Side-chain changes in a minibinder against the Actinomycetes mini-circle protein

The target was the mini-circle protein from Actinomycetes, possibly a single domain of it.

Target sequence: MGSFDVGLDDERAQLDAFVEEYRSALEATLHQLTEEQARRRLVPSATTLLGLLKHVTWMQRVWFEECVGGTPRRELGLATTPDESFRLSDDDTVASVTAAHRAACATARTTVAELPLDAVVTGHRAGPRTLRWVYLQVLRELAHHCGHADILREQVTGAG

Starting binder sequence: SRPLTEDERALQRLMLEGILDESMTREEFTDAFVEIFGGDQANEEDREEIREIVQAFYDDDLDREQSLERLMRIVERFKRRRQ

The two are predicted to dock like this:
Amino acid sequence: MGSFDVGLDDERAQLDAFVEEYRSALEATLHQLTEEQARRRLVPSATTLLGLLKHVTWMQRVWFEECVGGTPRRELGLATTPDESFRLSDDDTVASVTAAHRAACATARTTVAELPLDAVVTGHRAGPRTLRWVYLQVLRELAHHCGHADILREQVTGAG
Amino acid sequence: SRPLTEDERALQRLMLEGILDESMTREEFTDAFVEIFGGDQANEEDREEIREIVQAFYDDDLDREQSLERLMRIVERFKRRRQ
């Protein structure tokens, strides 16, 4: 269901629709790329298209599994910093990173399914937050990185 | 407690908007810190110190107040170099 199709009275469905659109949009930036294109460094930082998808996978696990779910990131095996979350190993592929992203999204949906937006969640070191705040933070990060990915894809494919 | 200086308020804001919500890499935070406080006074050793403080915060080796105190020492170092 797209963000333009959701009902006016369902705030949760509206937030979910925006988040789902950006989840899909970021994955789409890797569509039909070779592994070399996905890993190509086009900026001075270590940011790559594949790294962006890996990073937002980590970001969603931090906010949904750690902050909302209460499981510390070290127990989840997550990187401790945003910098580390971009780092690709030799085993990372477009397919494997996309699969990990989809799995993290499925876990996030399950984690929040029975919680109201006003639920207070406490698993992040920033202190208490509402689930609504977590949705807004995740949405902001997804949109931000979709913008980065759009620019990088244009450079990788030569689309002018 | 005393009112915060302009530099202290600016640093608190940078920390809230960048590292507390995990929206900045350490390099992005370091670049922003140097841009706001350093002018041409920051060297690579200063940059590495900033990165180390941010890493320690992410590792839970420093809390927010400890991190602010250490970062403020660097801000004061930059101010002394400008004099």
């Amino acid at each position: 269901m797209g963000s333009f199709d959701v009902g006016l009275d369902d705030e949760r469905a509206q937030l979910d629709a925006f988040v789902e659109e950006y989840r899909s949009a970021l994955e789409a930036t890797l569509h039909q790329l070779t592994e070399e294109q996905a890993r190509r460094r086009l900026v001075p930082s270590a940011t790559t298209l594949l790294g962006l998808l890996k990073h937002v996978t980590w970001m969603q696990r931090v906010w949904f599994e750690e902050c909302v779910g209460g499981t510390p990131r070290r127990e989840l095996g997550l990187a401790t910093t945003p910098d580390e979350s971009f780092r690709l190993s030799d085993d990372d592929t477009v397919a494997s990173v996309t699969a990990a992203h989809r799995a993290a999204c499925a876990t996030a949906r399950t984690t929040v399914a029975e919680l109201p937006l006003d639920a207070v969640v406490t698993g992040h070191r920033a202190g208490p937050r509402t689930l609504r705040w977590v949705y807004l933070q995740v949405l902001r990060e997804l949109a931000h990185h979709c913008g980065h990915a759009d620019i990088l894809r244009e450079q990788v494919t030569g689309a002018g | 407690s005393r009112p915060l200086t302009e530099d202290e308020r600016a640093l608190q804001r940078l920390m809230l908007e960048g590292i507390l919500d995990e929206s900045m890499t350490r390099e992005e935070f370091t670049d922003a810190f140097v841009e706001i406080f350093g002018g041409d006074q920051a060297n690579e050793e200063d940059r590495e110190e900033i990165r180390e403080i941010v890493q320690a915060f992410y590792d839970d080796d420093l809390d927010r107040e400890q991190s602010l105190e250490r970062l403020m020492r660097i801000v004061e170092r930059f101010k002394r170099r400008r004099q």

Every outcome here came from scoring the interface of a predicted structure, so neither structures nor binding were measured.

Trial 1 made Glu27Lys in helix 2 and Tyr58His in helix 3 of the starting binder, the initial reference, and predicted binding was greatly reduced. Glu27 had only grazed target Asp83, whereas Tyr58 had rested against target Thr81, Pro82 and Arg125. The variant could not be placed reliably on the target. Losing the larger tyrosine ring seemed the likelier cause, although the changes were not separated.

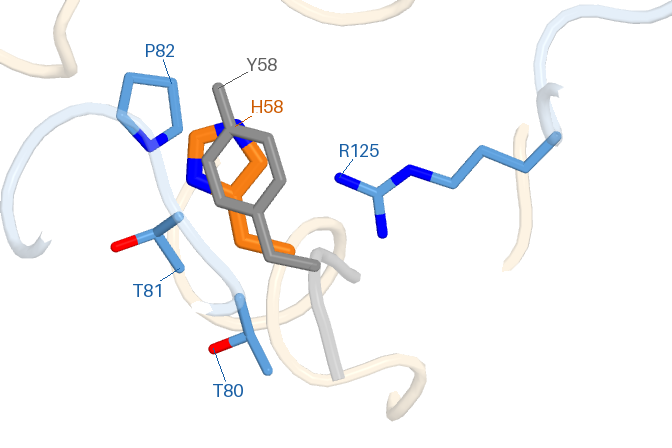
Binder Tyr58His, with the old side chain in gray, the new one in orange, and target Thr80, Thr81, Pro82 and Arg125 in blue. In every panel, a dashed line is a polar contact in that particular model; the text goes by what most predictions agree on, which may be fewer bonds.

Trial 2 combined Glu17Arg in helix 1 with Glu76Asn in helix 4 and left predicted binding essentially unchanged. Neither glutamate had touched the target consistently. Arg17 just reached target Arg140, Asn76 stayed clear, and binder Asp21 gained a contact with target Gln137. Both changed positions appeared peripheral, and neither change was kept.

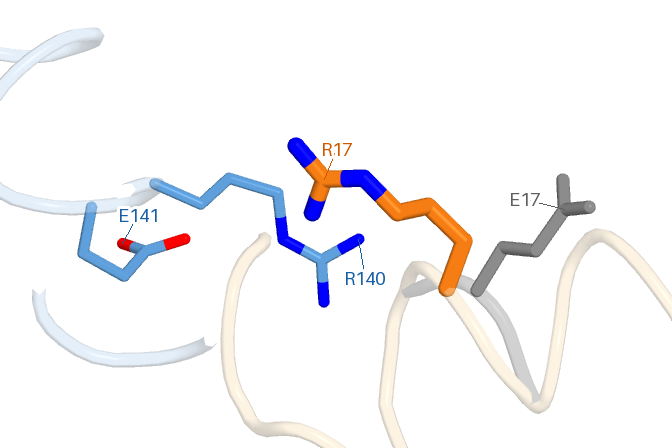
Binder Glu17Arg with target Arg140 and Glu141.

Trial 3, Asp21Trp at the end of helix 1, was inferior by the score. Asp21 had formed a salt bridge with target Arg140 and a backbone hydrogen bond to target Gln137. With tryptophan there was no dependable model of the complex, and either the lost charge or the added bulk could have been responsible.

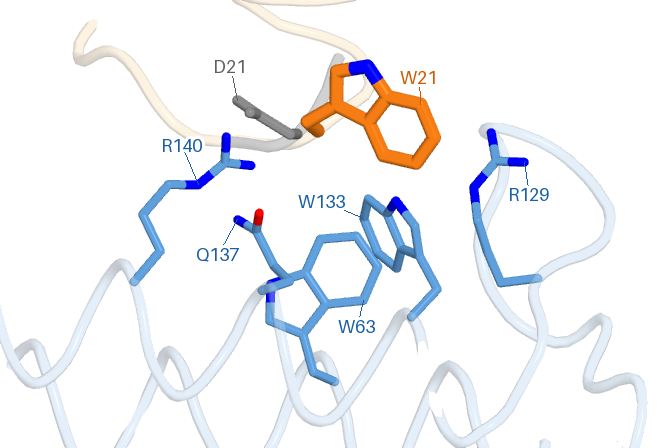
Binder Asp21Trp with target Trp63, Arg129, Trp133, Gln137 and Arg140.

Trial 4 paired Arg26Asn, at the start of helix 2, with Tyr58Asn and was predicted to destabilize the complex severely. Arg26 had lain against target Asp83, holding it through a salt bridge and a backbone hydrogen bond, while Tyr58 had covered the neighboring patch around target Pro82. Shortening both side chains plausibly weakened this whole side of the interface, but the binder's position was too uncertain to show new contacts.

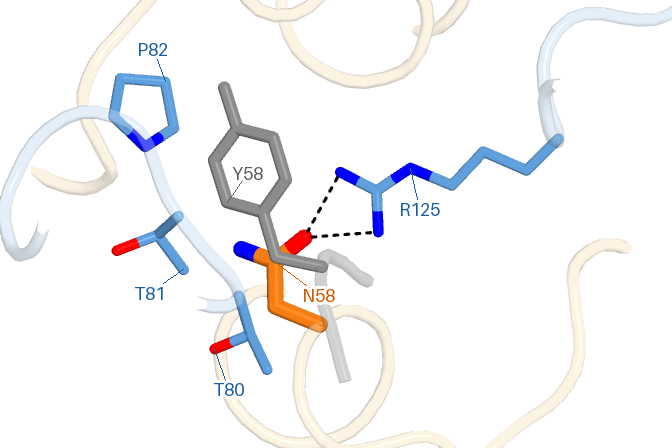
Binder Tyr58Asn with target Thr80, Thr81, Pro82 and Arg125.

Trial 5 brought together Glu17Arg, Arg26Asn and the helix 2 change Phe33Leu, and predicted binding improved. Asn26 kept only the backbone hydrogen bond to target Asp83, Arg17 lay against target Arg140 despite their like charges, and position 33 remained outside the interface. Binder Asp21 gained a salt bridge with target Arg129 and contact with target Trp133, and binder Ser23 gained a hydrogen bond to target Gln137, though binder Glu22 lost its salt bridge with target Arg125.

The benefit may have come from this resettling of the interface, and no single change could be credited. The tolerance of Asn26 here also pointed to Tyr58Asn as the main problem in trial 4. All three changes entered the reference.

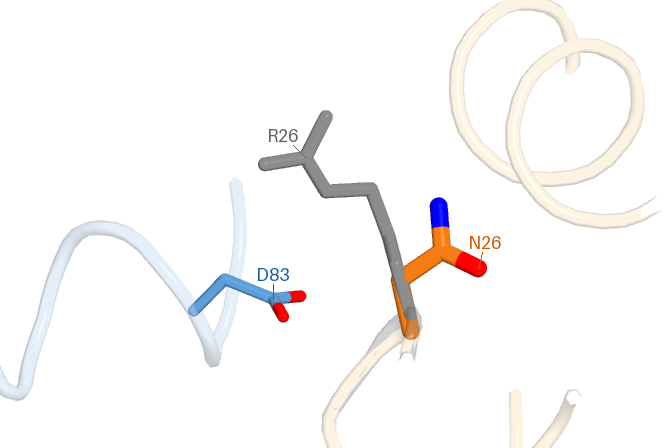
Binder Arg26Asn with target Asp83.

Trial 6 made Asp21Gly alone and was superior by the score. Glycine gave up the salt bridges with target Arg129 and Arg140 and the contact with target Trp133, retaining the backbone hydrogen bond to target Gln137. Binder Leu20 gained contact with target Arg125, while binder Glu22 lost its packing against target His124. The contacts alone did not explain the gain. Glycine takes little room and allows backbone angles that other residues disfavor, which may have eased the turn out of helix 1. Gly21 was carried forward.

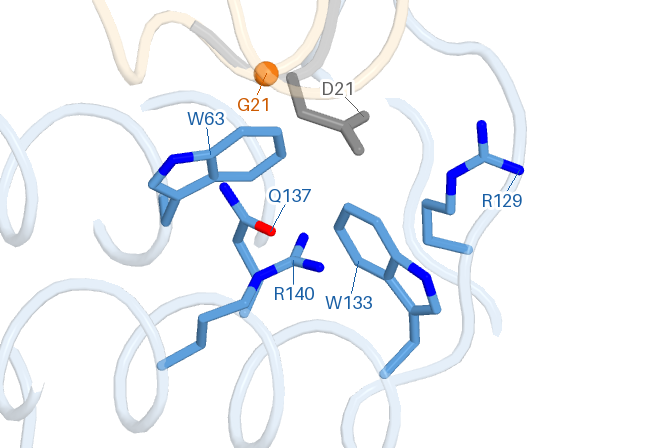
Binder Asp21Gly with target Trp63, Arg129, Trp133, Gln137 and Arg140.

Trial 7 introduced Arg17Glu, Glu22Asp in the loop after helix 1, and Phe57Ile in helix 3, and was level with the reference by the score. Like glutamate, Asp22 engaged target Trp58, Arg73 and His124, and it added a salt bridge with target Arg125. Binder Ile19 and Leu20 also gained backbone hydrogen bonds to that arginine. However, Glu17 lost the contacts with target Arg140 and Glu141, Ile57 lost those with target Arg125, and the packing of Leu20 and the hydrogen bond of Gly21 disappeared. Gains and losses may have cancelled, and the reference stood.

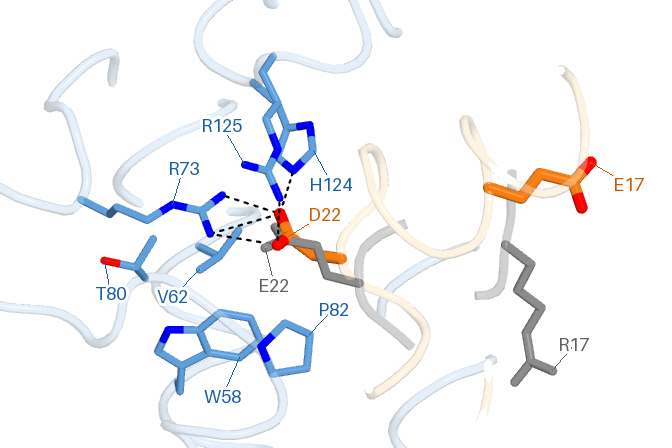
Binder Glu22Asp and Arg17Glu with target Trp58, Arg73, Pro82, His124 and Arg125.

In trial 8, Arg17Glu, Leu20Gln in helix 1 and Glu28Lys in helix 2 together reduced predicted binding. Leu20 had nestled against target Arg125 and Ala126, which the more polar glutamine merely brushed. Glu17 again disengaged, and Lys28 scarcely reached target His144. Hydrogen bonds from binder Gly21, Ser23 and Phe57 to target Gln137, Glu141 and Arg125, respectively, were lost. Since Glu17 had been tolerated in trial 7, Leu20Gln was a reasonable but unproven suspect.

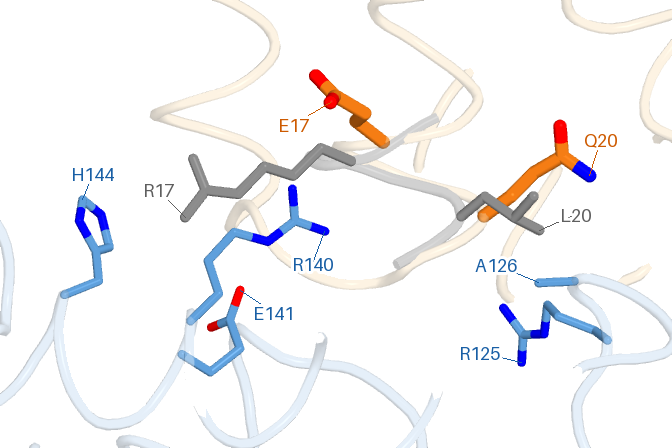
Binder Leu20Gln and Arg17Glu with target Arg125, Ala126, Arg140, Glu141 and His144.

Trial 9 combined Arg17Glu, the loop change Thr25Val and Asn26Ile, with no appreciable effect on predicted binding. Valine, similar in shape to threonine, preserved the contacts with target Asp83 and Phe86 and added target Pro82. Ile26 leaned on target Asp83 and kept the backbone hydrogen bond, which needs no particular side chain. The extra packing may have been offset by Glu17 drawing back from target Arg140 and by binder positions 17 and 23 losing their links to target Glu141. Nothing was kept.

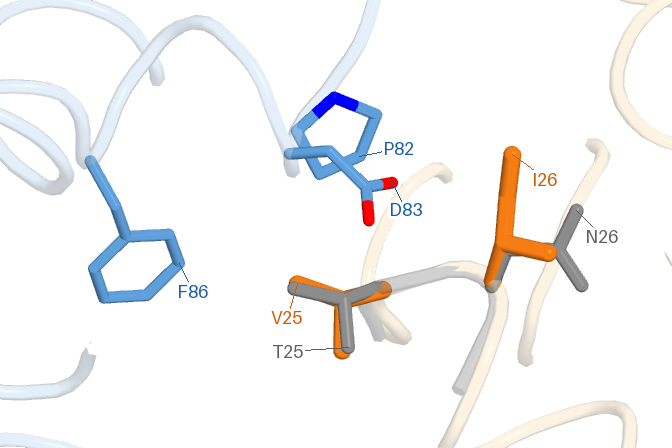
Binder Thr25Val and Asn26Ile with target Pro82, Asp83 and Phe86.

Trial 10, Glu6Pro early in helix 1 together with Tyr58Asn, was predicted to destabilize the complex. Position 6 had no consistent target contact in either form. Tyr58 had covered target Thr81 and Pro82, whereas the short, polar Asn58 only skimmed target Arg125. This again suggested a need for the aromatic ring, a common partner for proline, although an effect of Pro6 on its helix could not be excluded.

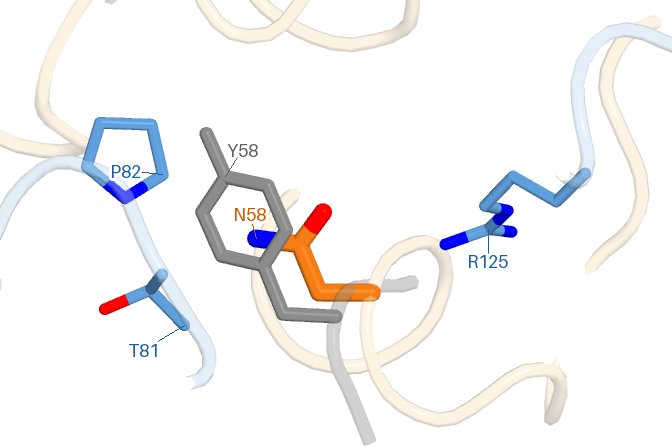
Binder Tyr58Asn with target Thr81, Pro82 and Arg125.

Trial 11 made Leu20Ala, Glu22Arg and Phe57Gln and was far inferior by the score. No reliable binding mode emerged. Glu22 had formed a salt bridge with target Arg73 and a hydrogen bond to target His124, so arginine would probably have met repulsion there. The other changes removed hydrophobic side chains that had rested on target Arg125 and may have added to the loss.

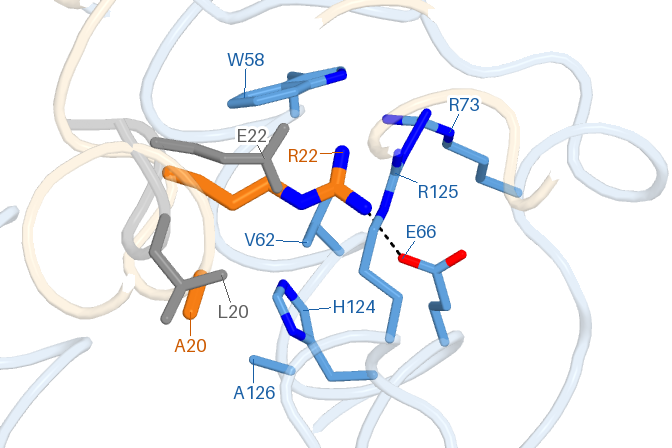
Binder Glu22Arg and Leu20Ala with target Trp58, Arg73, His124, Arg125 and Ala126.

Trial 12 tested Arg17Tyr alone, and predicted binding was about the same. Tyrosine still lay against target Arg140, shedding both the charge repulsion with that residue and the salt bridge with target Glu141. The exchange appeared roughly even, and Arg17 stayed in the reference.

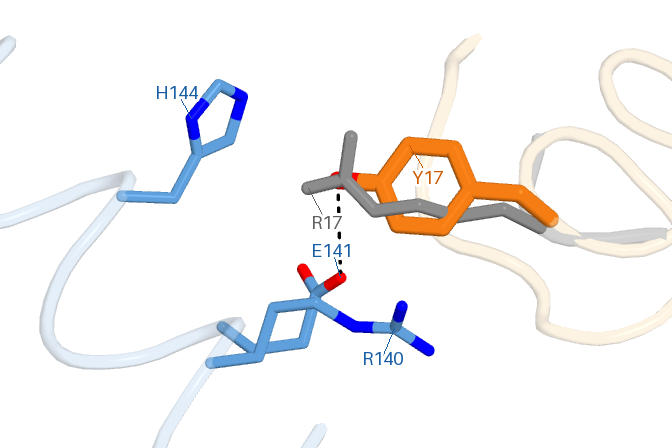
Binder Arg17Tyr with target Arg140, Glu141 and His144.

Trial 13 joined Arg17Tyr to Phe57Gln and was comparable to the reference by the score. Tyr17 behaved as before. Gln57 kept only a faint contact with target Arg125, where phenylalanine had supplied packing and a backbone hydrogen bond. Phe57 therefore seemed dispensable, which shifted suspicion for trial 11 toward binder positions 20 and 22. Neither change was adopted.

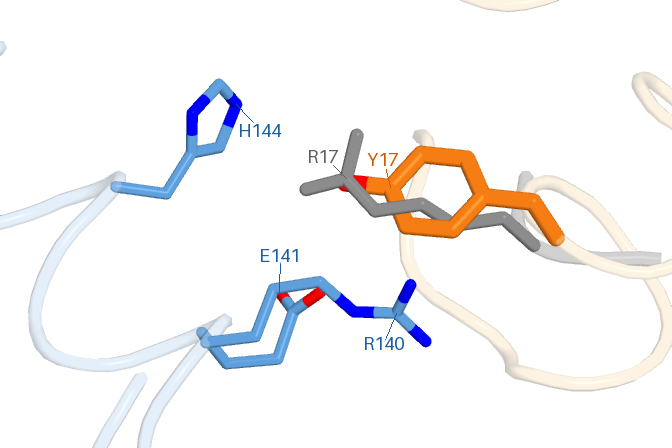
Binder Arg17Tyr in trial 13, shown with target Arg140, Glu141 and His144.

In trial 14, Gly21Leu with Thr25His sharply reduced predicted binding. Gly21 had made its backbone hydrogen bond to target Gln137, and Thr25 had fitted against target Asp83 and Phe86. Both replacements were larger and may have crowded the interface, but the model gave no trustworthy placement with which to tell their effects apart.

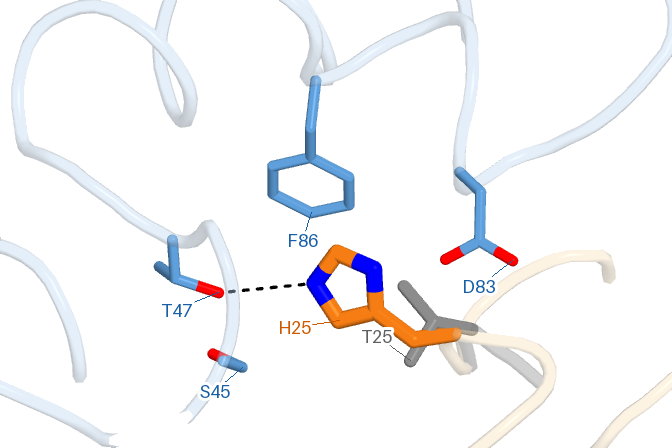
Binder Thr25His with target Ser45, Thr47, Asp83 and Phe86.

Trial 15 paired Ile19Val in helix 1 with Glu22Asp and was predicted to stabilize the complex. The shorter acid left target Pro82, kept its contacts with target Trp58 and His124, and formed salt bridges with both target Arg73 and Arg125. Ile19 had made no lasting contact, but Val19 and binder Leu20 now made backbone hydrogen bonds to target Arg125. Binder Leu16 settled on target Ala126 as Leu20 gave up its packing, and binder Arg17 lost its salt bridge with target Glu141.

The same network around target Arg125 had appeared in trial 7 with Ile19 present, suggesting that Asp22 organized it. That trial had brought no net gain, however, so the improvement could be assigned only to the pair. Both changes entered the reference.

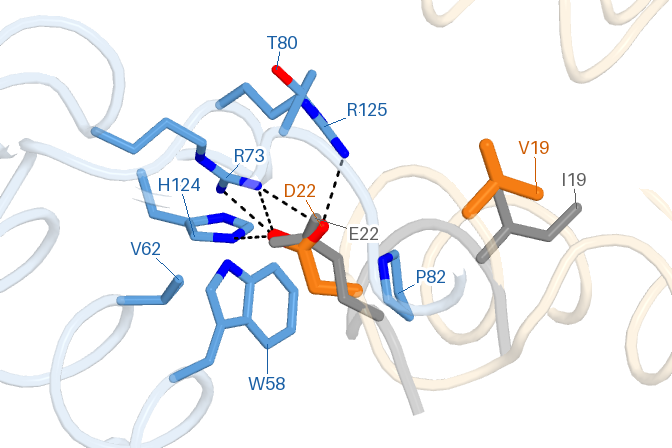
Binder Glu22Asp and Ile19Val with target Trp58, Arg73, Pro82, His124 and Arg125.

Trial 16, Asp22Leu alone, was far inferior by the score. Leucine branches like aspartate but cannot supply its salt bridges to target Arg73 and Arg125 or its side-chain hydrogen bonding near target His124, and the binder no longer had a well-defined position. This was the most direct evidence that the site favored a carboxylate.

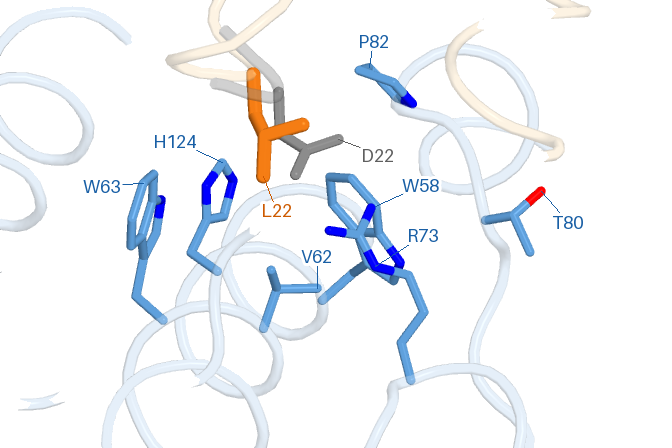
Binder Asp22Leu with target Trp58, Val62, Trp63, Arg73 and His124.

Trial 17 made Gly21Ile and Phe57Tyr, and predicted binding was greatly reduced. Gly21 had sat just within reach of target Trp63, His124 and Gln137, whereas Ile21 pressed on Trp63. Tyr57 retained little of the phenylalanine's contact with target Arg125. Binder Leu20 returned to target Arg125 and Ala126, while binder Leu16 and Arg17 came away from target Ala126 and Arg140. Bulk at position 21 probably displaced helix 1, in keeping with trials 3 and 14, though Tyr57 may have contributed. Both changes were dropped.

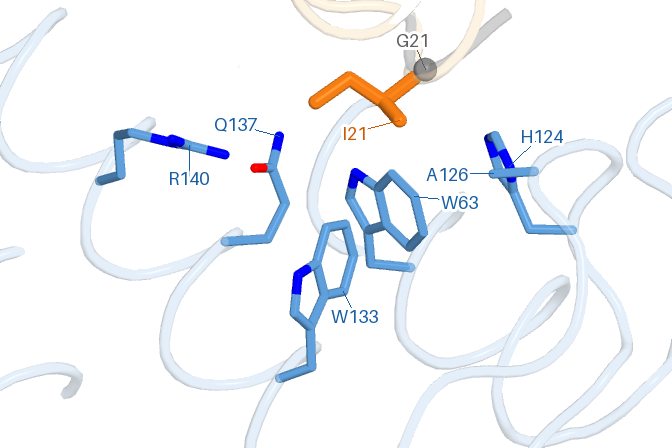
Binder Gly21Ile with target Trp63, His124, Ala126, Trp133, Gln137 and Arg140.

The best design overall came from trial 15. It carried Glu17Arg, Ile19Val, Asp21Gly, Glu22Asp, Arg26Asn and Phe33Leu, was far superior to the start by the score, and had a confidently predicted interface.

Final binder sequence: SRPLTEDERALQRLMLRGVLGDSMTNEEFTDALVEIFGGDQANEEDREEIREIVQAFYDDDLDREQSLERLMRIVERFKRRRQ

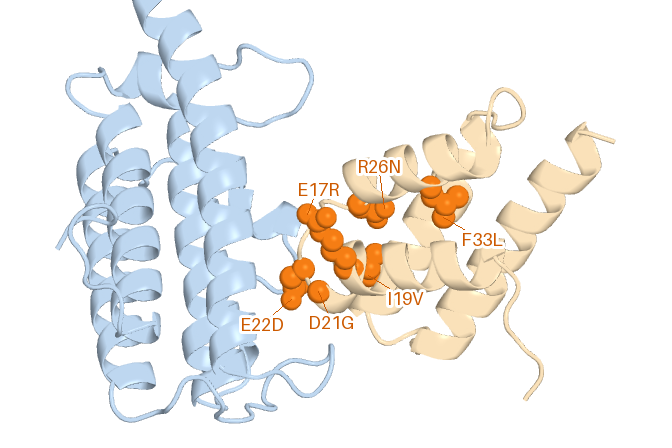
The whole final complex, with the target in pale blue, the binder in pale orange and the side chains that differ from the start as orange spheres.

The predictions favored an interface centered on the end of binder helix 1 and the following loop. Position 22 called for an acid, with aspartate in the best design lying against target Trp58 and reaching target Arg73, His124 and Arg125. Position 21 did best as glycine, even at the cost of salt bridges. Around them, binder Val19 and Leu20 made backbone hydrogen bonds to target Arg125, binder Leu16 covered target Ala126, and binder Ser23 hydrogen-bonded to target Gln137.

At the adjoining patch, the predictions favored binder Tyr58 against target Thr81 and accepted a compact threonine or valine at position 25 against target Asp83 and Phe86. Position 26 kept its backbone hydrogen bond with varied side chains, and positions 17 and 57 tolerated several replacements. Binder Asp60 formed a salt bridge with target Arg74, but its value was untested. The changes to avoid, by these predictions, were a large hydrophobic residue at 21 and loss of the acid at 22, along with, on the weaker evidence of combined changes, histidine or asparagine at 58, histidine at 25, and glutamine or alanine at 20.